Recognition of a bleomycin resistance protein by a minibinder

The target is a bleomycin resistance protein from Flavobacterium, or possibly one domain of it. The site of interest combines helix, strand and loop, and is approached by an 88-residue minibinder.

Target sequence: MIEHIHPKLPMRNRAQTVEFYEKFLKFADVSAMPYPEYLILEKDNCELHFFLFENLVPEENYGQIYLRVRDIKSFYNELLSRNVPIHPNGNLEEKPWGQLEFSMLDPDNNLLTFGESL

Starting binder sequence: MLEVRIFDFEDGLTLTIFNLDVSRYTSVRADEAAETLYRIFEAEAEEEGREMPDYEAFLEEVFGEGDLESLERFLDEQGIRYQVFDLN

On the target, Phe20, Phe24, Pro85, Pro88 and Leu105 offer nonpolar surface, while Arg12, Asn13, Gln16 and Glu19 offer polar partners. The binder meets them with its strands and adjoining loops. All structures and outcomes here are computed by prediction, and none has been confirmed by experiment. Every substitution is made in the binder, on the running best, which at first is the starting sequence.

The first design changes arginine 5 to isoleucine, leucine 20 to glutamate and tyrosine 25 to phenylalanine. In comparison to the running best, it shows a large loss of predicted affinity. Arg5 ordinarily rests on the target's Pro85 and Pro88 and hydrogen bonds to the backbone of Ile86. Leu20 grazes target Pro88 and Asn89, and Tyr25 lies against target Leu105 and Asn109. The variant has no reliable placement, so its contacts are unknown.

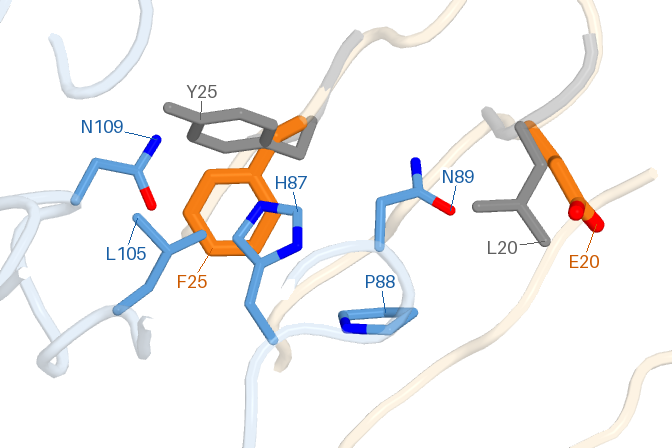
Tyrosine 25 to phenylalanine and leucine 20 to glutamate, overlaid on the earlier pose near target Pro88, Asn89, Leu105 and Asn109, with old side chains gray, new ones orange and target residues blue. In every panel, a dashed line is a polar contact in that particular model; the description keeps to bonds found in a majority of the models.

The next design combines arginine 5 to isoleucine, phenylalanine 7 to tyrosine and tyrosine 25 to phenylalanine. Predicted affinity is greatly reduced, and the binding position is uncertain. A hydroxyl is added where Phe7 meets the target's Phe20, Phe24 and Pro85. The substitutions at 5 and 25 are shared with the previous design, which casts suspicion on them without separating their effects.

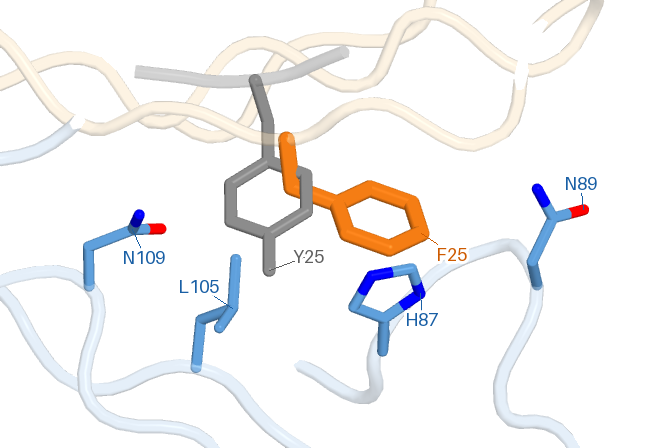
Tyrosine 25 to phenylalanine, beside target His87, Asn89, Leu105 and Asn109.

Carrying phenylalanine 9 to asparagine, aspartate 11 to tyrosine and phenylalanine 85 to tyrosine, the binder is severely impaired in predicted binding. In the running best, Phe9 covers the target's Gln16, Glu19, Phe20 and Pro107, Asp11 hydrogen bonds to Asn13 and Gln16, and Phe85 sits against Phe24, Asn83 and Pro85. No dependable complex emerges, and any of these changes could be responsible.

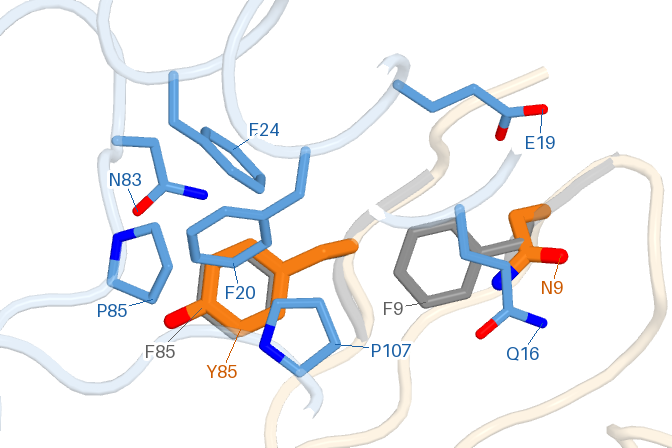
Phenylalanine 85 to tyrosine and phenylalanine 9 to asparagine, overlaid on the earlier pose near target Gln16, Phe20, Phe24 and Pro85.

With arginine 5 to isoleucine alone, the binder's hold is predicted to loosen sharply, leaving no settled pose. This substitution could by itself account for the first two outcomes. Isoleucine cannot make the side-chain hydrogen bond to target Ile86, and its short, branched shape probably covers the neighboring prolines less well than arginine's long chain and flat tip.

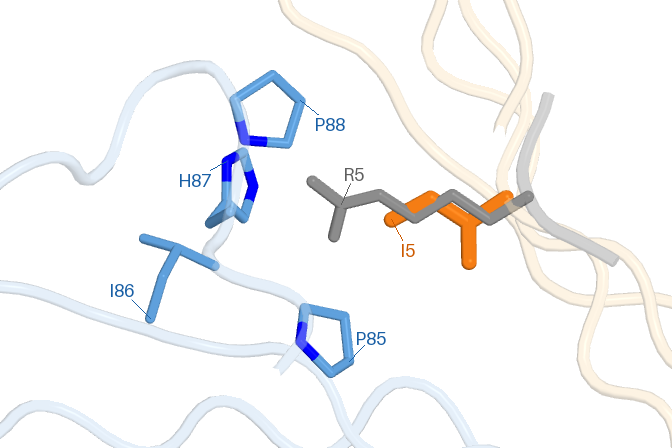
Arginine 5 to isoleucine, beside target Pro85, Ile86, His87 and Pro88.

When phenylalanine 7 to tyrosine, leucine 20 to glutamate and serine 27 to tyrosine enter together, predicted affinity falls steeply. Ser27 normally hydrogen bonds to the backbone of target Pro107, and through its own backbone to target Arg12. A bulky ring might not fit there, but with three changes and no trustworthy pose, the cause stays open.

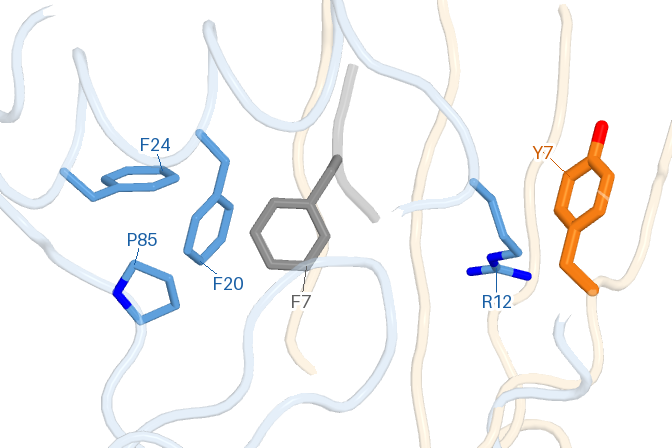
Phenylalanine 7 to tyrosine, overlaid on the earlier pose near target Arg12, Phe20, Phe24 and Pro85.

The design carrying phenylalanine 9 to tyrosine, serine 27 to threonine and phenylalanine 85 to leucine shows essentially no change in predicted affinity, and the running best stands. Tyr9 keeps target Gln16 and Glu19 but leaves Phe20 and Pro107. Thr27 retains the backbone bond to target Arg12 and touches Pro107 instead of hydrogen bonding to it. Leu85 keeps target Phe24 and Pro85 but not Asn83, and the binder's Thr14 loses its bond to target Gln16. The contacts do not explain why these losses are tolerated.

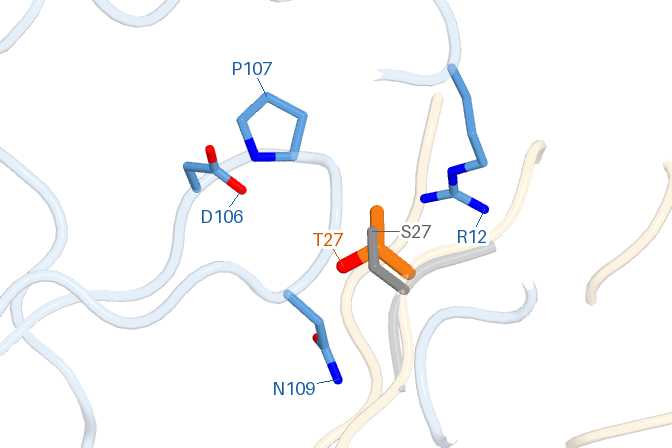
Serine 27 to threonine, beside target Arg12, Asp106, Pro107 and Asn109.

Predicted affinity after phenylalanine 9 to tryptophan is much reduced, and the binder finds no convincing placement. Tryptophan is still aromatic, but its fused rings may be too broad for the space among the target's Gln16, Glu19, Phe20 and Pro107.

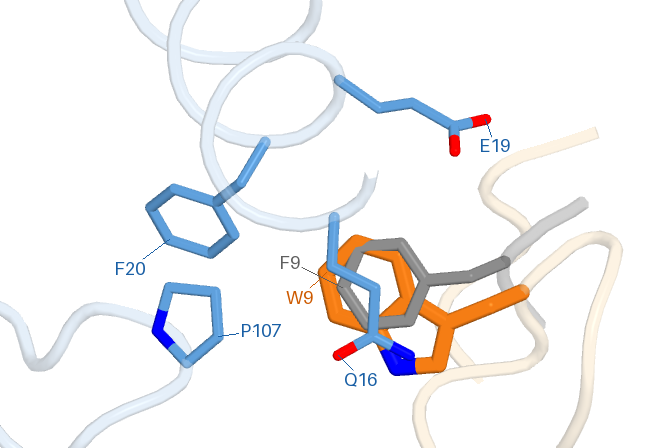
Phenylalanine 9 to tryptophan, beside target Gln16, Glu19, Phe20 and Pro107.

Carrying phenylalanine 9 to asparagine, glycine 12 to tyrosine and aspartate 86 to tryptophan, the binder is heavily impaired in predicted binding. Gly12 and Asp86 only brush the target, at Gln16 and Lys23 respectively. Removal of the well-packed ring at 9 is a plausible cause, although replacing a glycine can also strain a backbone, and no clear pose is available to decide.

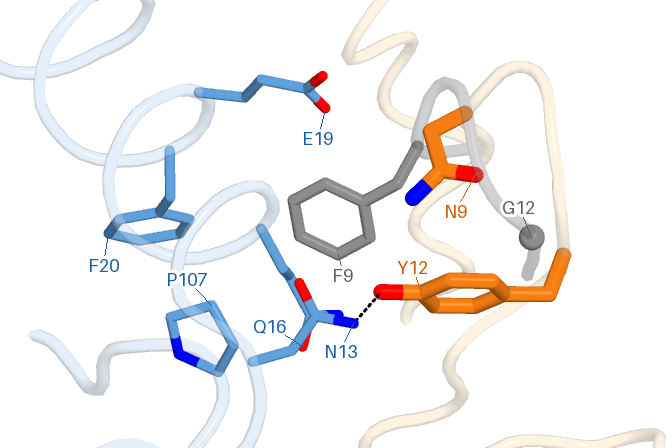
Phenylalanine 9 to asparagine and glycine 12 to tyrosine, beside target Asn13, Gln16, Glu19, Phe20 and Pro107.

Provided phenylalanine 85 to valine is present, the modelled hold loosens greatly and the docking becomes uncertain. Valine is nonpolar, but probably too short to span the target's Phe24, Asn83 and Pro85 as the ring does.

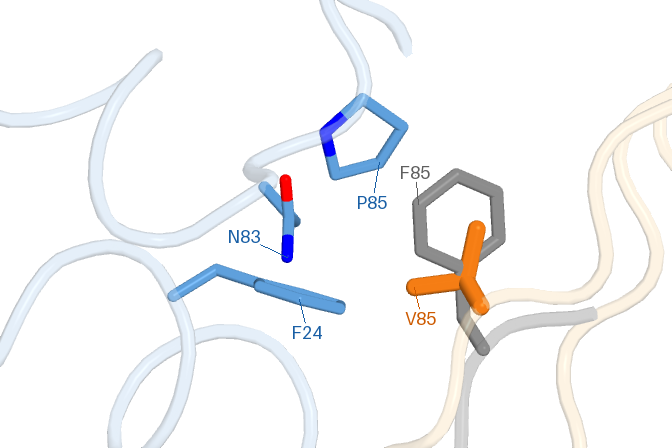
Phenylalanine 85 to valine, beside target Phe24, Asn83 and Pro85.

When phenylalanine 85 to leucine is introduced alone, predicted affinity falls, plainly but less than with valine. The pose is again unreliable. The order of phenylalanine, leucine and valine suggests that reach and surface area matter here. Leucine was tolerated alongside Tyr9 and Thr27, so its cost appears to depend on context.

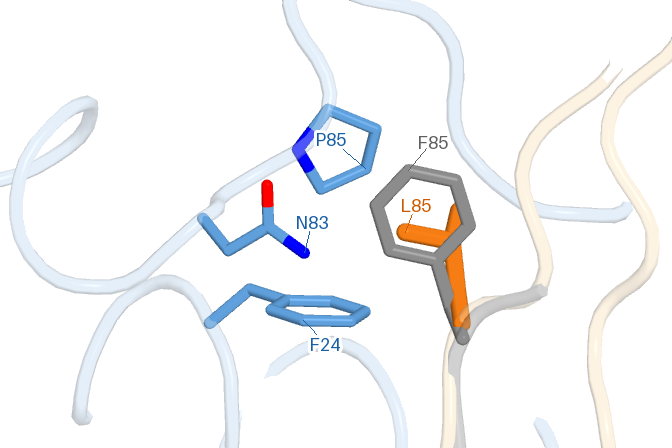
Phenylalanine 85 to leucine, beside target Phe24, Asn83 and Pro85.

Against the running best, the binder carrying arginine 5 to leucine shows a large loss of predicted affinity and no well-defined complex. Moving the branch farther from the backbone than in isoleucine brings no rescue. Nonpolar character alone seems insufficient beside the target's Pro85 and Pro88.

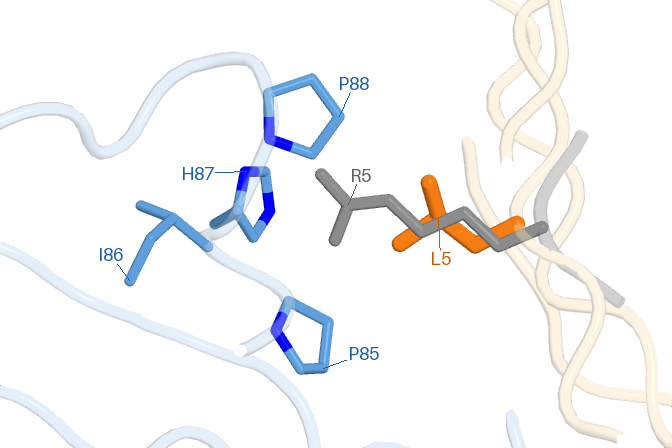
Arginine 5 to leucine, beside target Pro85, Ile86, His87 and Pro88.

After glutamate 3 to glutamine, aspartate 11 to phenylalanine and aspartate 86 to threonine, predicted affinity is sharply reduced, with no secure placement. Glu3 and Asp86 are marginal contacts, near target Pro88 and Lys23. Phenylalanine cannot reproduce the hydrogen bonds from Asp11 to target Asn13 and Gln16, which makes it a likely but unproven cause.

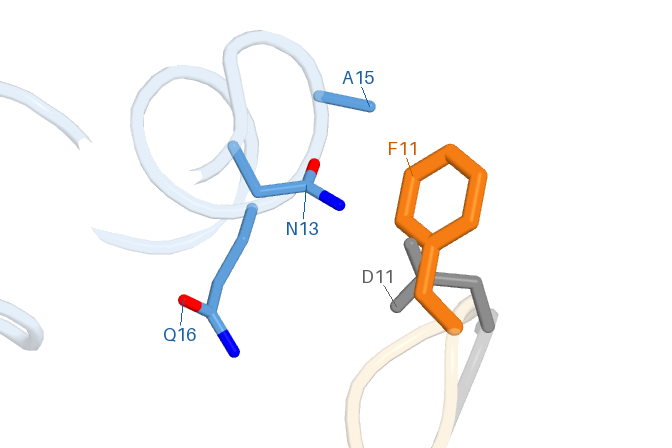
Aspartate 11 to phenylalanine, beside target Asn13, Ala15 and Gln16.

Carrying phenylalanine 9 to leucine, the binder is strongly impaired in predicted binding, and its position is unresolved. Both a smaller aliphatic group and a larger aromatic one now fare badly against the target patch around Gln16 and Phe20, while tyrosine is accepted in combination. A single six-membered ring appears to fit best.

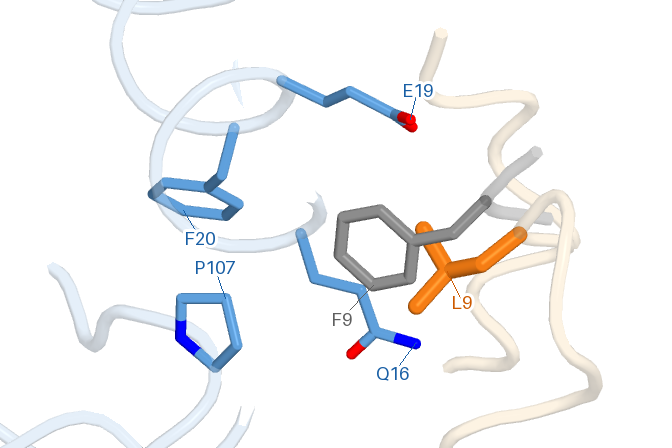
Phenylalanine 9 to leucine, overlaid on the earlier pose near target Gln16, Glu19, Phe20 and Pro107.

With arginine 5 to phenylalanine, the binder's hold is predicted to tighten, and this design becomes the running best. Phe5 gives up the hydrogen bond to target Ile86 and instead lies against that residue along with Pro85 and Pro88. The binder's Glu3 also settles onto target Pro88, while Tyr25 loses its packing against target Asn109. The hydrogen bond is therefore dispensable. Aromatic faces pair well with proline rings, and a flat, extended surface may be what phenylalanine and arginine share and the branched residues lack.

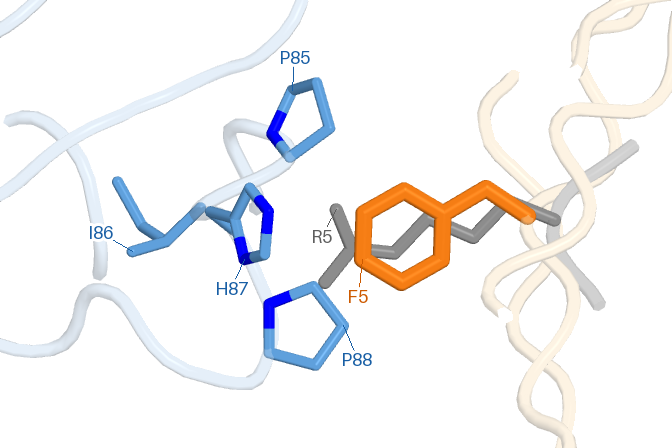
Arginine 5 to phenylalanine, beside target Pro85, Ile86, His87 and Pro88.

When threonine 26 to isoleucine is put into this new running best, predicted affinity drops steeply. Ile26 keeps the contact with target Glu59 and adds Pro58, and the binder's Phe9 regains a contact with target Phe20 that had lapsed. These gains do not explain the result, though threonine's hydroxyl may suit the charged surroundings better.

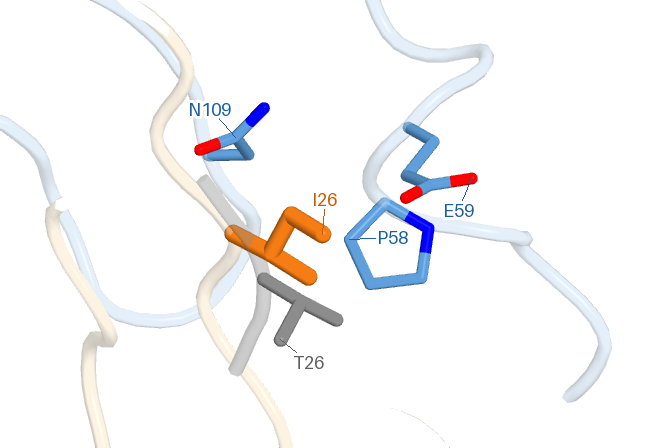
Threonine 26 to isoleucine, beside target Pro58, Glu59 and Asn109.

The design carrying phenylalanine 9 to glutamate, tyrosine 25 to phenylalanine and phenylalanine 85 to isoleucine shows a severe loss of predicted affinity and cannot be placed with confidence. Tyr25 in the running best rests on target His87 and Leu105, with a backbone bond to Asn109. Its substitution is mild beside the removal of two rings already found sensitive, and Glu9 could also repel target Glu19. The individual effects remain unseparated.

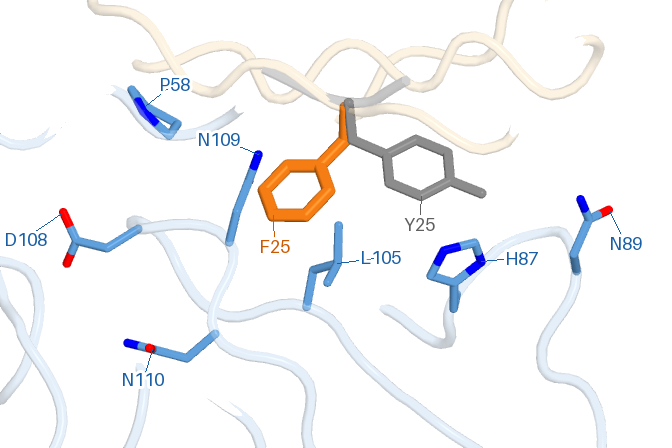
Tyrosine 25 to phenylalanine, overlaid on the earlier pose near target His87, Leu105 and Asn109.

Predicted affinity after phenylalanine 5 to valine is greatly reduced, and the pose becomes doubtful. Valine joins isoleucine and leucine, supporting the inference that the target's Pro85, Ile86 and Pro88 call for a broad, flat partner.

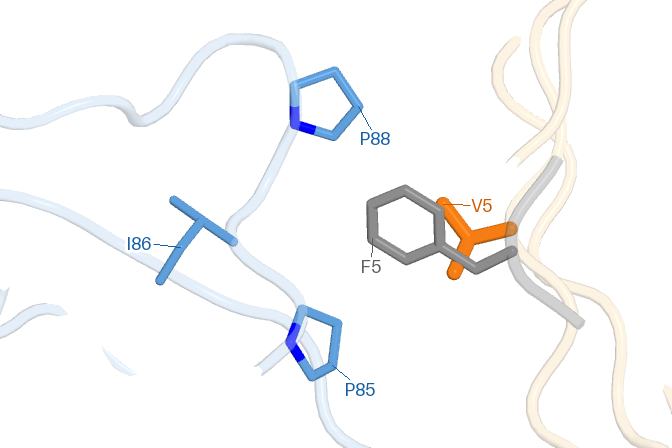
Phenylalanine 5 to valine, beside target Pro85, Ile86 and Pro88.

Carrying threonine 26 to lysine, the binder is badly impaired in predicted binding. Yet Lys26 keeps the contact with target Glu59 and forms a salt bridge to it, and Phe9 again reaches target Phe20. Meanwhile Tyr25 loses target His87 and trades its backbone bond to Asn109 for packing. That shift may outweigh the ion pair, since exposed salt bridges often contribute little. Neither replacement tried matches the small, polar threonine.

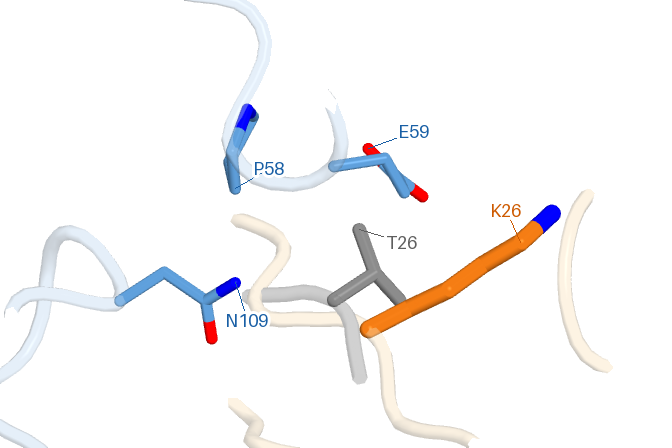
Threonine 26 to lysine, beside target Pro58, Glu59 and Asn109.

With phenylalanine 7 to tyrosine, phenylalanine 18 to tyrosine and arginine 29 to tyrosine, the modelled hold tightens, and the design becomes the running best. Tyr7 keeps target Phe20, Phe24 and Pro85, and Tyr18 keeps His87, Pro88 and Leu105. Tyr29 lightly brushes target Arg12, Asn13 and Gln16, where arginine had no lasting contact, and Phe9 recovers target Phe20. The contacts change too little to explain the gain, and no single substitution can be credited. Tyr7, present in two earlier poor designs, is evidently acceptable in this setting.

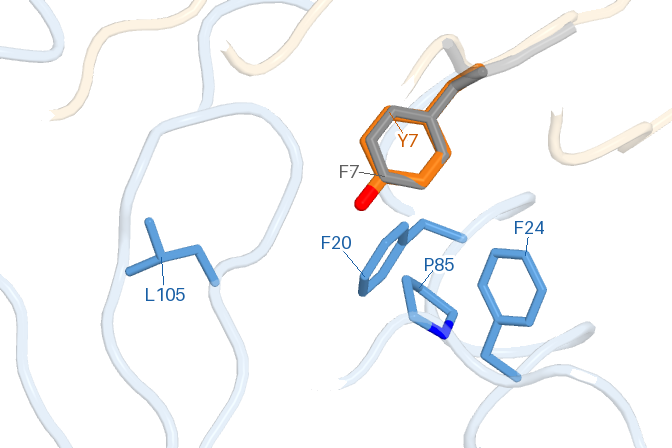
Phenylalanine 7 to tyrosine, beside target Phe20, Phe24, Pro85 and Leu105.

This design is the best overall. It carries Phe5, Tyr7, Tyr18 and Tyr29, has a confidently modelled interface, and is predicted to bind far better than the starting binder.

Final binder sequence: MLEVFIYDFEDGLTLTIYNLDVSRYTSVYADEAAETLYRIFEAEAEEEGREMPDYEAFLEEVFGEGDLESLERFLDEQGIRYQVFDLN

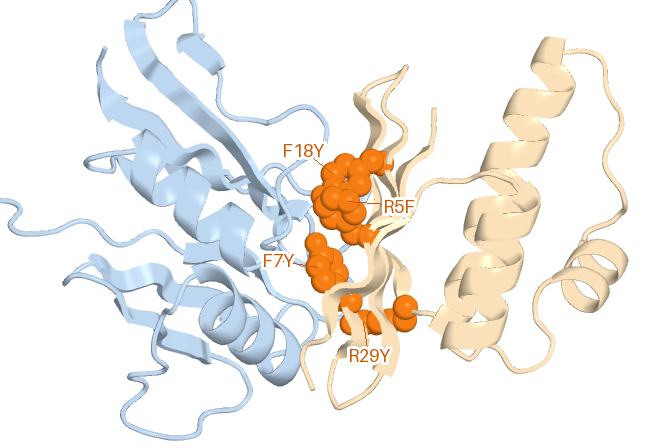
The whole final complex, with the target pale blue, the binder pale orange and the side chains that differ from the start as orange spheres.

For this target, the predictions favor an interface carried by aromatic rings on the binder's strands. Position 5 does best with phenylalanine over target Pro85 and Pro88. Position 9 suits phenylalanine against target Gln16, Glu19, Phe20 and Pro107, and position 85 suits it against Phe24, Asn83 and Pro85. Tyrosines at 7, 18 and 25 extend the cover from target Phe20 to Leu105, although these, like Tyr29, are never tested singly.

Around the rings, the predictions favor keeping small polar residues: Thr26 beside target Glu59 and, on less direct evidence, Asp11 and Thr14 toward Gln16 and Ser27 toward Arg12 and Pro107. They disfavor branched aliphatic side chains at 5, 9 and 85, tryptophan at 9, and isoleucine or lysine at 26, where even an added contact or salt bridge comes with weaker predicted binding.